Q: An isoleucine on a helix near the target's N-terminus sits among several side chains of this nanobody. The target is a Trm112 family protein from Chromatiales.

Target: MIDRKLVEILRCPVTRQAVTVAPKDRLRELNAAIDAGELCHPDGRKVEAPLETALVTSDGSRIYPVRDGIPIMLADEAIVAAPETAQDA

Starting nanobody: QVQLQESGGGLVQAGGSLRLSCVASGRSFSGDLVVWFRQAPGKERKFVAAILGGRISYAESVKGRFTISRDNAKNTVHLQMNSLKPEDTAVYYCHSIDFAESRHYWGKGTQVTVSS

A model of the two together, with the target as the first chain:
Amino acid sequence: MIDRKLVEILRCPVTRQAVTVAPKDRLRELNAAIDAGELCHPDGRKVEAPLETALVTSDGSRIYPVRDGIPIMLADEAIVAAPETAQDA
Amino acid sequence: QVQLQESGGGLVQAGGSLRLSCVASGRSFSGDLVVWFRQAPGKERKFVAAILGGRISYAESVKGRFTISRDNAKNTVHLQMNSLKPEDTAVYYCHSIDFAESRHYWGKGTQVTVSS
């Protein structure tokens, strides 16, 4: 389980937004979407492993997995609803 | 090749102090989020302290006793551990998140043992 004090210092590597731990209901919805093949990484690879826990950006647009208490705060490991094209800075 | 190396662990009596160091080689980690975790035998890995730029955060169980700091000139992060208790006994790991290159790194860990 990721410590709340660690979550407080984390920032999304793409948007710089703060993150929060996904509530249980949200996590259940995310895992159902993963099972249905509806979630992907920004490059279009489908998310195949269920989430034990996850971090969500303030606007809800990006999700990052937590594995063994480690936040996977990497841009290419984000979980999004649709593949992303390059964006202007 | 990027490597993190922890040092400064050892055996100490309760109430004592140790200073851990995490040194990066192969790249500067001055812009990284650097996190200390610890893992006691048979337990899950637990957050201890983190530093990112001017921001510092501590697990509640170590606040007031441990101090994290960074020396960018030496590419080193320190964890000063005071008023040690037997429950602080664990392997301490340095973890670095490189936001610029979208990578993260682990050290091999250093053992801290606090005897009663």

How do they meet?

A: That isoleucine, Ile9, lies against the binder's CDR1 and CDR2. Binder framework residues reach the target's Lys5, Leu6 and Ile70, and CDR3 reaches its Pro13, Ile72 and Leu74. Numbering is sequential, with no antibody scheme. All structures and outcomes here are computed, and none comes from an assay.

Q: My budget covers only variants predicted to bind better. Does Ser57→Asp in CDR2 qualify?

A: It doesn't; predicted binding falls sharply. Ser57 hydrogen-bonds to the target's Lys5 backbone and touches Ile9. The variant has no reliable placement, so its contacts are unknown.

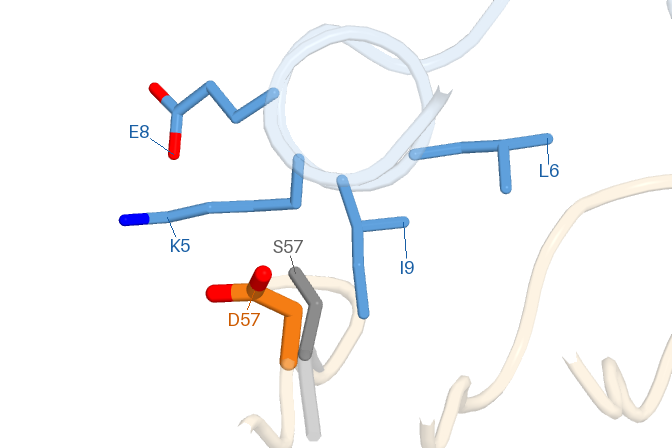
Ser57→Asp near Lys5, Glu8 and Ile9, with the old side chain gray, the new one orange and target residues blue. In every panel, a dashed line is a polar contact in that particular model; the text goes by what most predictions agree on, which may be fewer bonds.

Q: What is the expected effect of His104→Glu in CDR3?

A: It is expected to enhance binding, and becomes the current lead. His104 rests on the target's Ile72, which glutamate only grazes, so the contacts don't explain the gain.

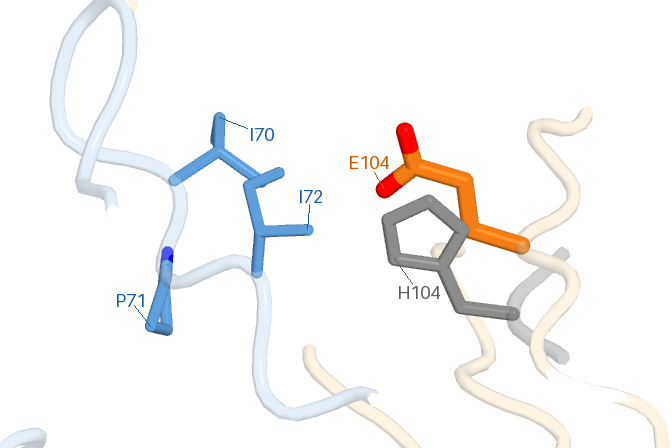
His104→Glu beside the target's Ile70, Pro71 and Ile72.

Q: Do Ser57→Gly and Glu104→Arg together improve affinity?

A: No, predicted affinity drops. Glycine gives up the hydrogen bond to the target's Lys5, while arginine leans on its Ile72 and Leu74. Either substitution could be responsible.

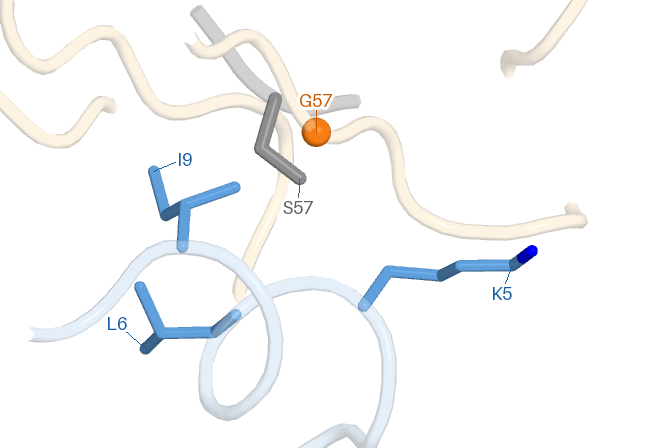
Ser57→Gly near the target's Lys5, Leu6 and Ile9.

Q: Does Arg55→Met in CDR2, with Ile97→Arg in CDR3, earn a place in the budget?

A: It doesn't; modelled binding goes far down. Arg55 touches the target's Ile9 and sits near its like-charged Arg11, and Ile97 skims its Pro71, Met73 and Leu74. Arginine may suit that greasy patch poorly, but the variant's placement is uncertain and the substitutions can't be separated.

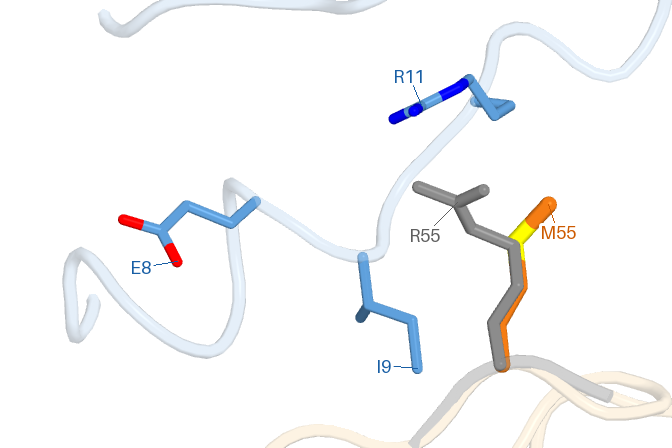
Arg55→Met near the target's Ile9 and Arg11, with the variant overlaid on the earlier design's pose.

Q: For my report, what should I expect from Leu52→Phe in CDR2 with Ser102→Gly in CDR3?

A: Diminished predicted binding. Phenylalanine touches the target's Ile9 as leucine does, and the binder's Arg45 gains contact with Ile70. Glycine loses serine's contact with the target's Asp76, a possible cost that this trial doesn't isolate.

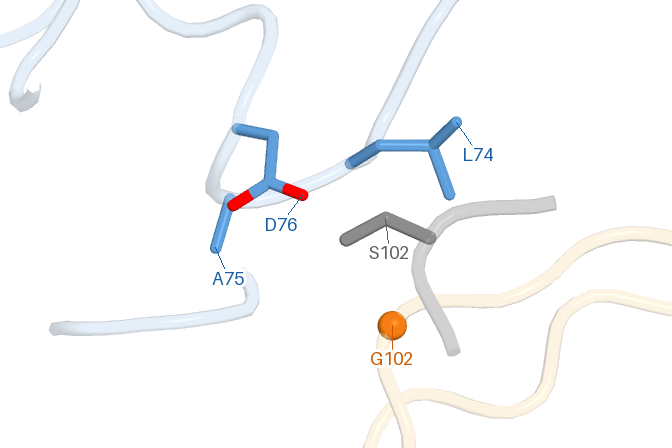
Ser102→Gly near the target's Leu74, Ala75 and Asp76.

Q: Does Phe99→Leu in CDR3 improve affinity?

A: No, computed affinity is about steady, so the current lead stays. Both side chains rest on the target's Pro13, suggesting that this contact doesn't require an aromatic ring.

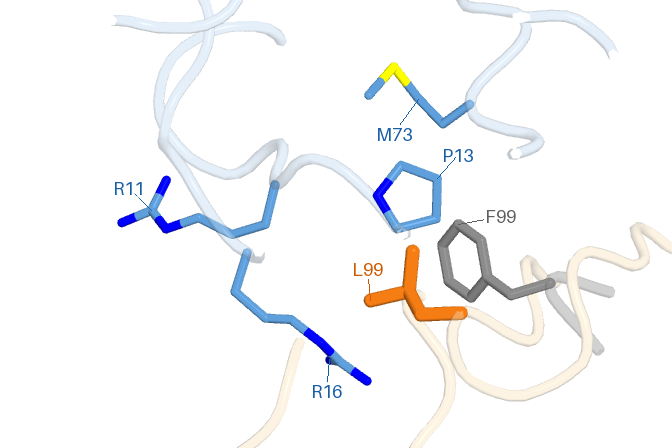
Phe99→Leu beside the target's Pro13 and Met73.

Q: Does Phe99→Tyr qualify for the budget?

A: It qualifies; predicted binding goes up, and tyrosine joins Glu104 in the current lead. It keeps the contact with the target's Pro13, and also touches Arg11 and hydrogen-bonds to its backbone. The added hydroxyl plausibly accounts for the gain.

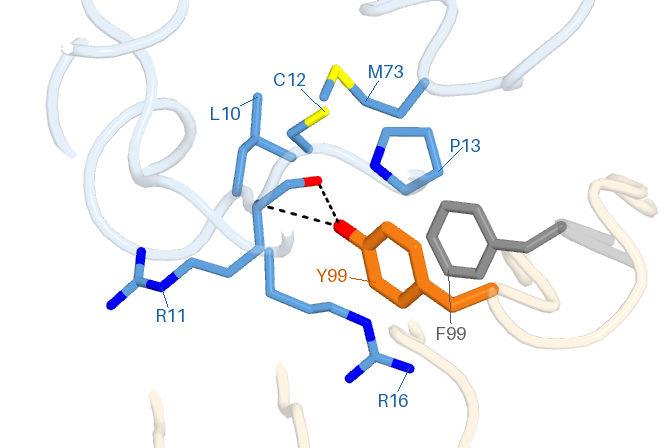
Phe99→Tyr beside the target's Arg11 and Pro13.

Q: What is expected of Ser57→Asp combined with Arg103→Ile in CDR3?

A: Greatly diminished binding is expected. Binder position 103 only brushes Leu74 either way. Asp57 loses the hydrogen bond to the target's Lys5 and lies near its Glu8. Repulsion between the acids would also fit the earlier trial of Asp57 alone.

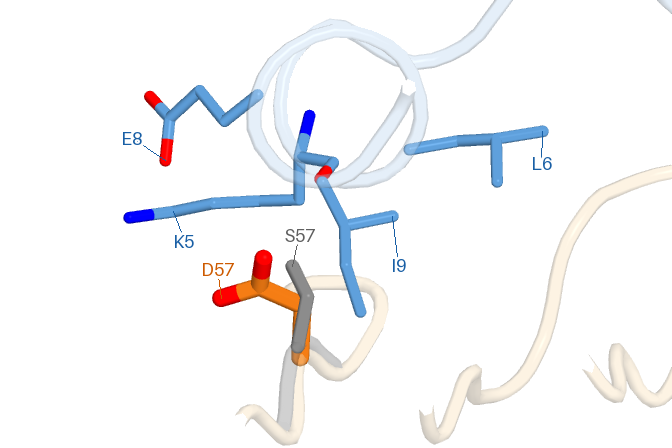
Ser57→Asp near the target's Lys5, Glu8 and Ile9.

Q: Is affinity improved by Ser102→Arg?

A: No, predicted affinity drops steeply. Serine lies lightly against the target's Leu74 and Ala75, whereas arginine presses on Ala75. A long, charged side chain may fit poorly so near that helix.

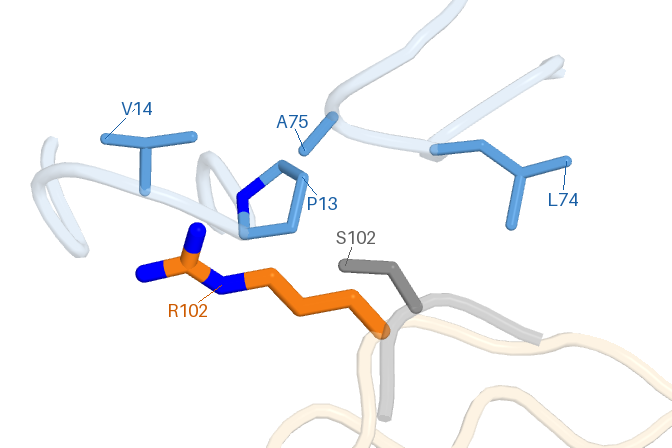
Ser102→Arg near the target's Leu74 and Ala75.

Q: Would Val35→Asn in CDR1, with Ile51→Val in CDR2, make the budget?

A: It wouldn't; computed binding falls a long way. Val35 sits against the target's Leu6, which polar asparagine hardly reaches, and binder position 51 stays marginal to Ile9. Lost hydrophobic contact is a plausible cause, though neither substitution is tested alone.

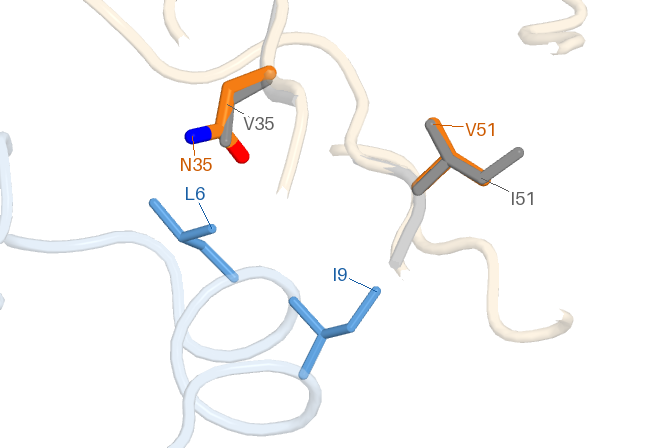
Val35→Asn and Ile51→Val near the target's Leu6 and Ile9.

Q: Briefly, what effect should Tyr99→Glu have?

A: It is expected to diminish binding. Glutamate still reaches the target's Pro13 but loses the contact and hydrogen bond with Arg11, so opposite charge appears to be no substitute for tyrosine's fit.

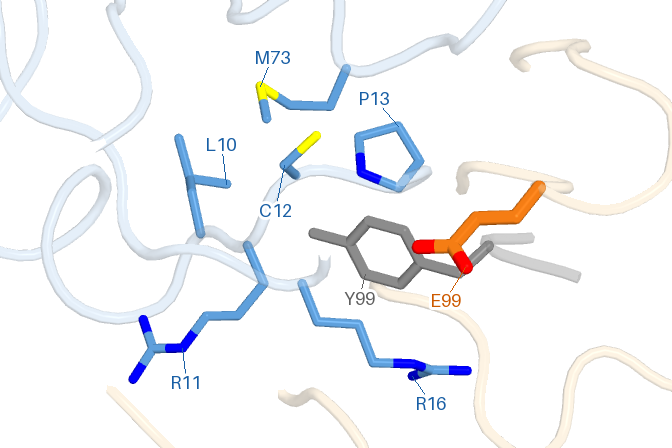
Tyr99→Glu beside the target's Arg11 and Pro13.

Q: Do Leu52→Asp and Ser57→Gly together raise affinity?

A: Yes, predicted affinity improves, and both enter the current lead. Each loosens its contact with the target's Ile9, and the hydrogen bond to Lys5 goes. The binder's Leu33, Val35 and Phe37 also ease off that helix. In exchange, its Arg55 meets Arg11, Ile97 meets Leu74, and Ser102 hydrogen-bonds to the Ala75 backbone. The binder seems to settle differently, and neither substitution can take sole credit.

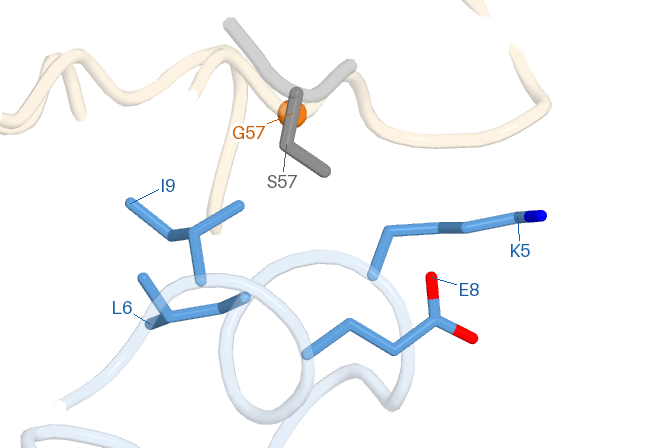
Ser57→Gly near the target's Lys5, Glu8 and Ile9.

Q: Does Asp52→Ile qualify for the budget?

A: It doesn't; modelled binding goes sharply down. Both residues only graze the target's Ile9, yet the binder's Ile97 and Glu104 lose Leu74, and Ser102 loses a hydrogen bond to the Asp76 backbone. Aspartate may support the overall pose indirectly.

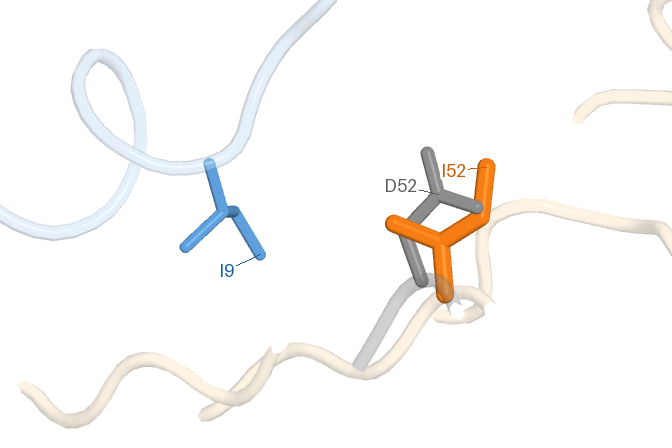
Asp52→Ile near the target's Ile9.

Q: What should my report say about Arg55→Trp?

A: It is expected to weaken binding greatly. In the current lead, Arg55 hydrogen-bonds to the target's Ile9 backbone and touches both Ile9 and Arg11. Tryptophan keeps only the Ile9 contact, so arginine's reach and bonding seem to outweigh the nearby like charge.

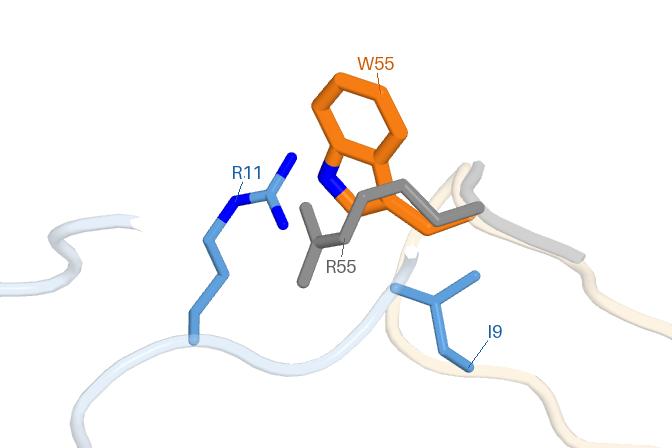
Arg55→Trp near the target's Ile9 and Arg11.

Q: Does Gly57→Tyr improve affinity?

A: No, computed affinity drops heavily. Tyrosine lies against the target's Lys5, Glu8 and Ile9, and other contacts with that helix return. But the binder's Ile97 loses Leu74, and Ser102 loses its Asp76 backbone bond. Bulk here may shift the binder at CDR3's expense.

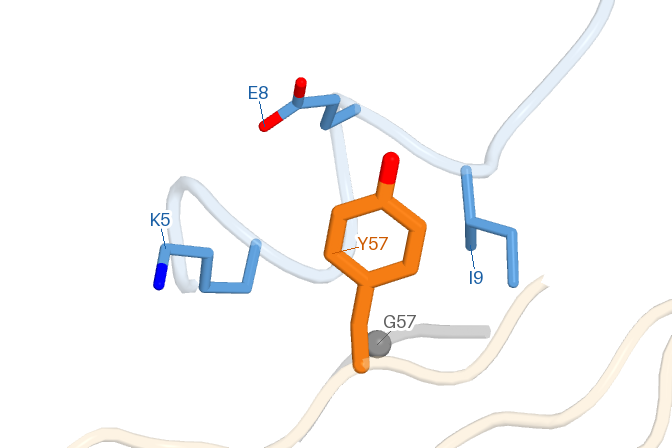
Gly57→Tyr near the target's Lys5, Glu8 and Ile9.

Q: Is Tyr99→Ile one for the budget?

A: It isn't; predicted binding goes down. Both touch the target's Pro13, and tyrosine's Arg11 bond is already absent in the current lead. The binder's Glu104 loses Leu74, but the local contacts offer no clear explanation.

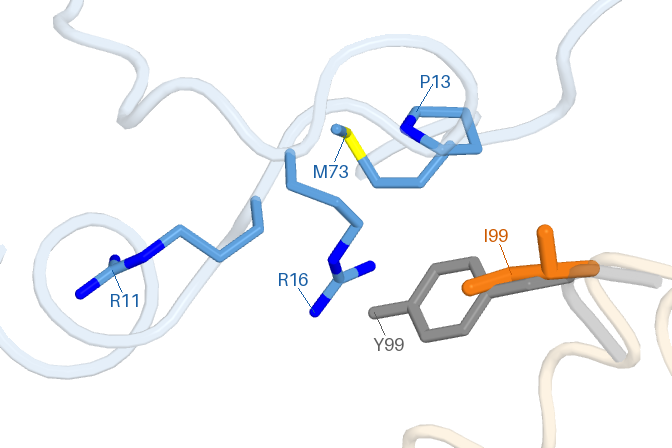
Tyr99→Ile beside the target's Arg11 and Pro13.

Q: What is the expected effect of Ala50→Gln in CDR2?

A: Much weaker predicted binding. Ala50 sits against the target's Ile9, probably with little room for a longer, polar side chain. The variant can't be placed reliably, so crowding remains an inference.

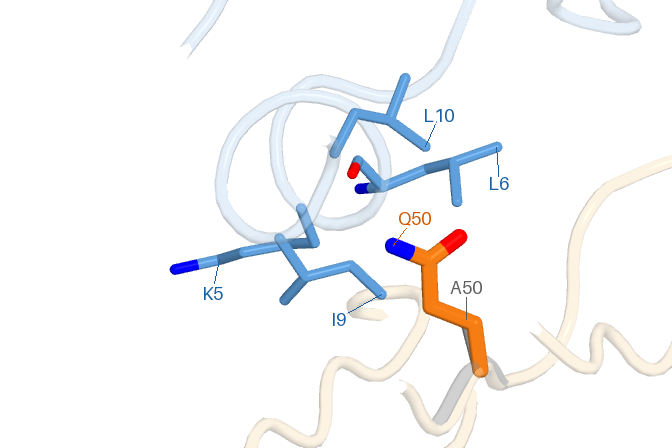
Ala50→Gln near the target's Leu6 and Ile9, with the variant overlaid on the earlier design's pose.

Q: Does Leu33→Phe in CDR1, paired with Tyr99→Ile, improve affinity?

A: No, modelled affinity drops a great deal. Leu33 skims the target's Ile9 and Leu10, while phenylalanine presses on both and on Leu6. Ile99 keeps Pro13, but the binder's Ile97 loses Leu74. Ile99 alone costs less, so the added bulk probably deepens the loss.

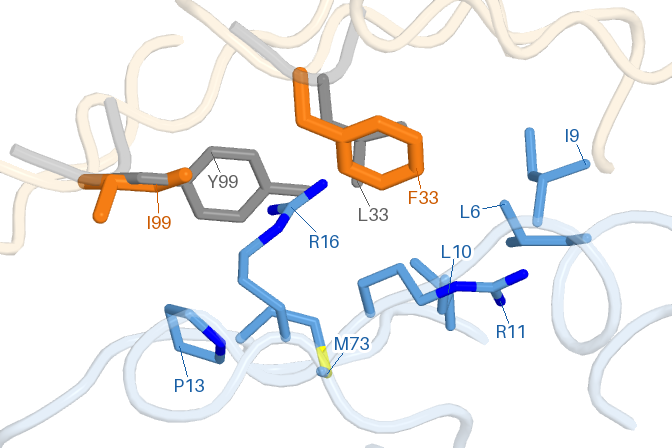
Leu33→Phe and Tyr99→Ile near the target's Leu6, Ile9, Leu10 and Pro13.

Q: Which design comes out best overall?

A: The one carrying Leu52→Asp, Ser57→Gly, Phe99→Tyr and His104→Glu. It is predicted to bind far better than the start, with a confidently modelled interface.

Final nanobody: QVQLQESGGGLVQAGGSLRLSCVASGRSFSGDLVVWFRQAPGKERKFVAAIDGGRIGYAESVKGRFTISRDNAKNTVHLQMNSLKPEDTAVYYCHSIDYAESREYWGKGTQVTVSS

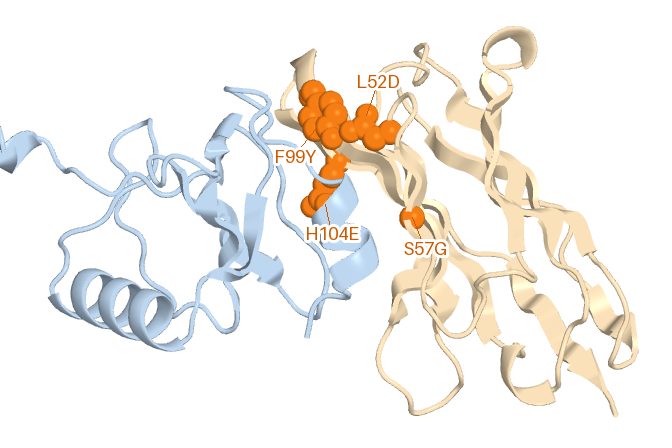
The final complex, with the target pale blue, the binder pale orange and side chains that differ from the start as orange spheres.

Q: What does this target want from a binder?

A: The predictions favor a close but uncrowded fit at its N-terminal helix: the binder's Phe47 against Lys5 and Leu6, a small Ala50 against Ile9, and a long hydrogen-bond donor, Arg55, at the Ile9 backbone. Nearby they favor Asp52 paired with Gly57.

Across the rest of the site, they favor aromatic binder residues, Phe37 and Trp106, on the target's Ile70, and Tyr99 on its Pro13. The binder's hydrophobic Ile97 and the side chain of Glu104 cover Leu74, while a small, polar Ser102 bonds to the Ala75 and Asp76 backbone.

They disfavor aspartate at binder position 57, near the target's Glu8, as well as isoleucine at 52, tryptophan at 55, and larger side chains at 50, 57, 102 and probably 33. Extra contact around Ile9 is not favored when CDR3 loses its hold on Leu74.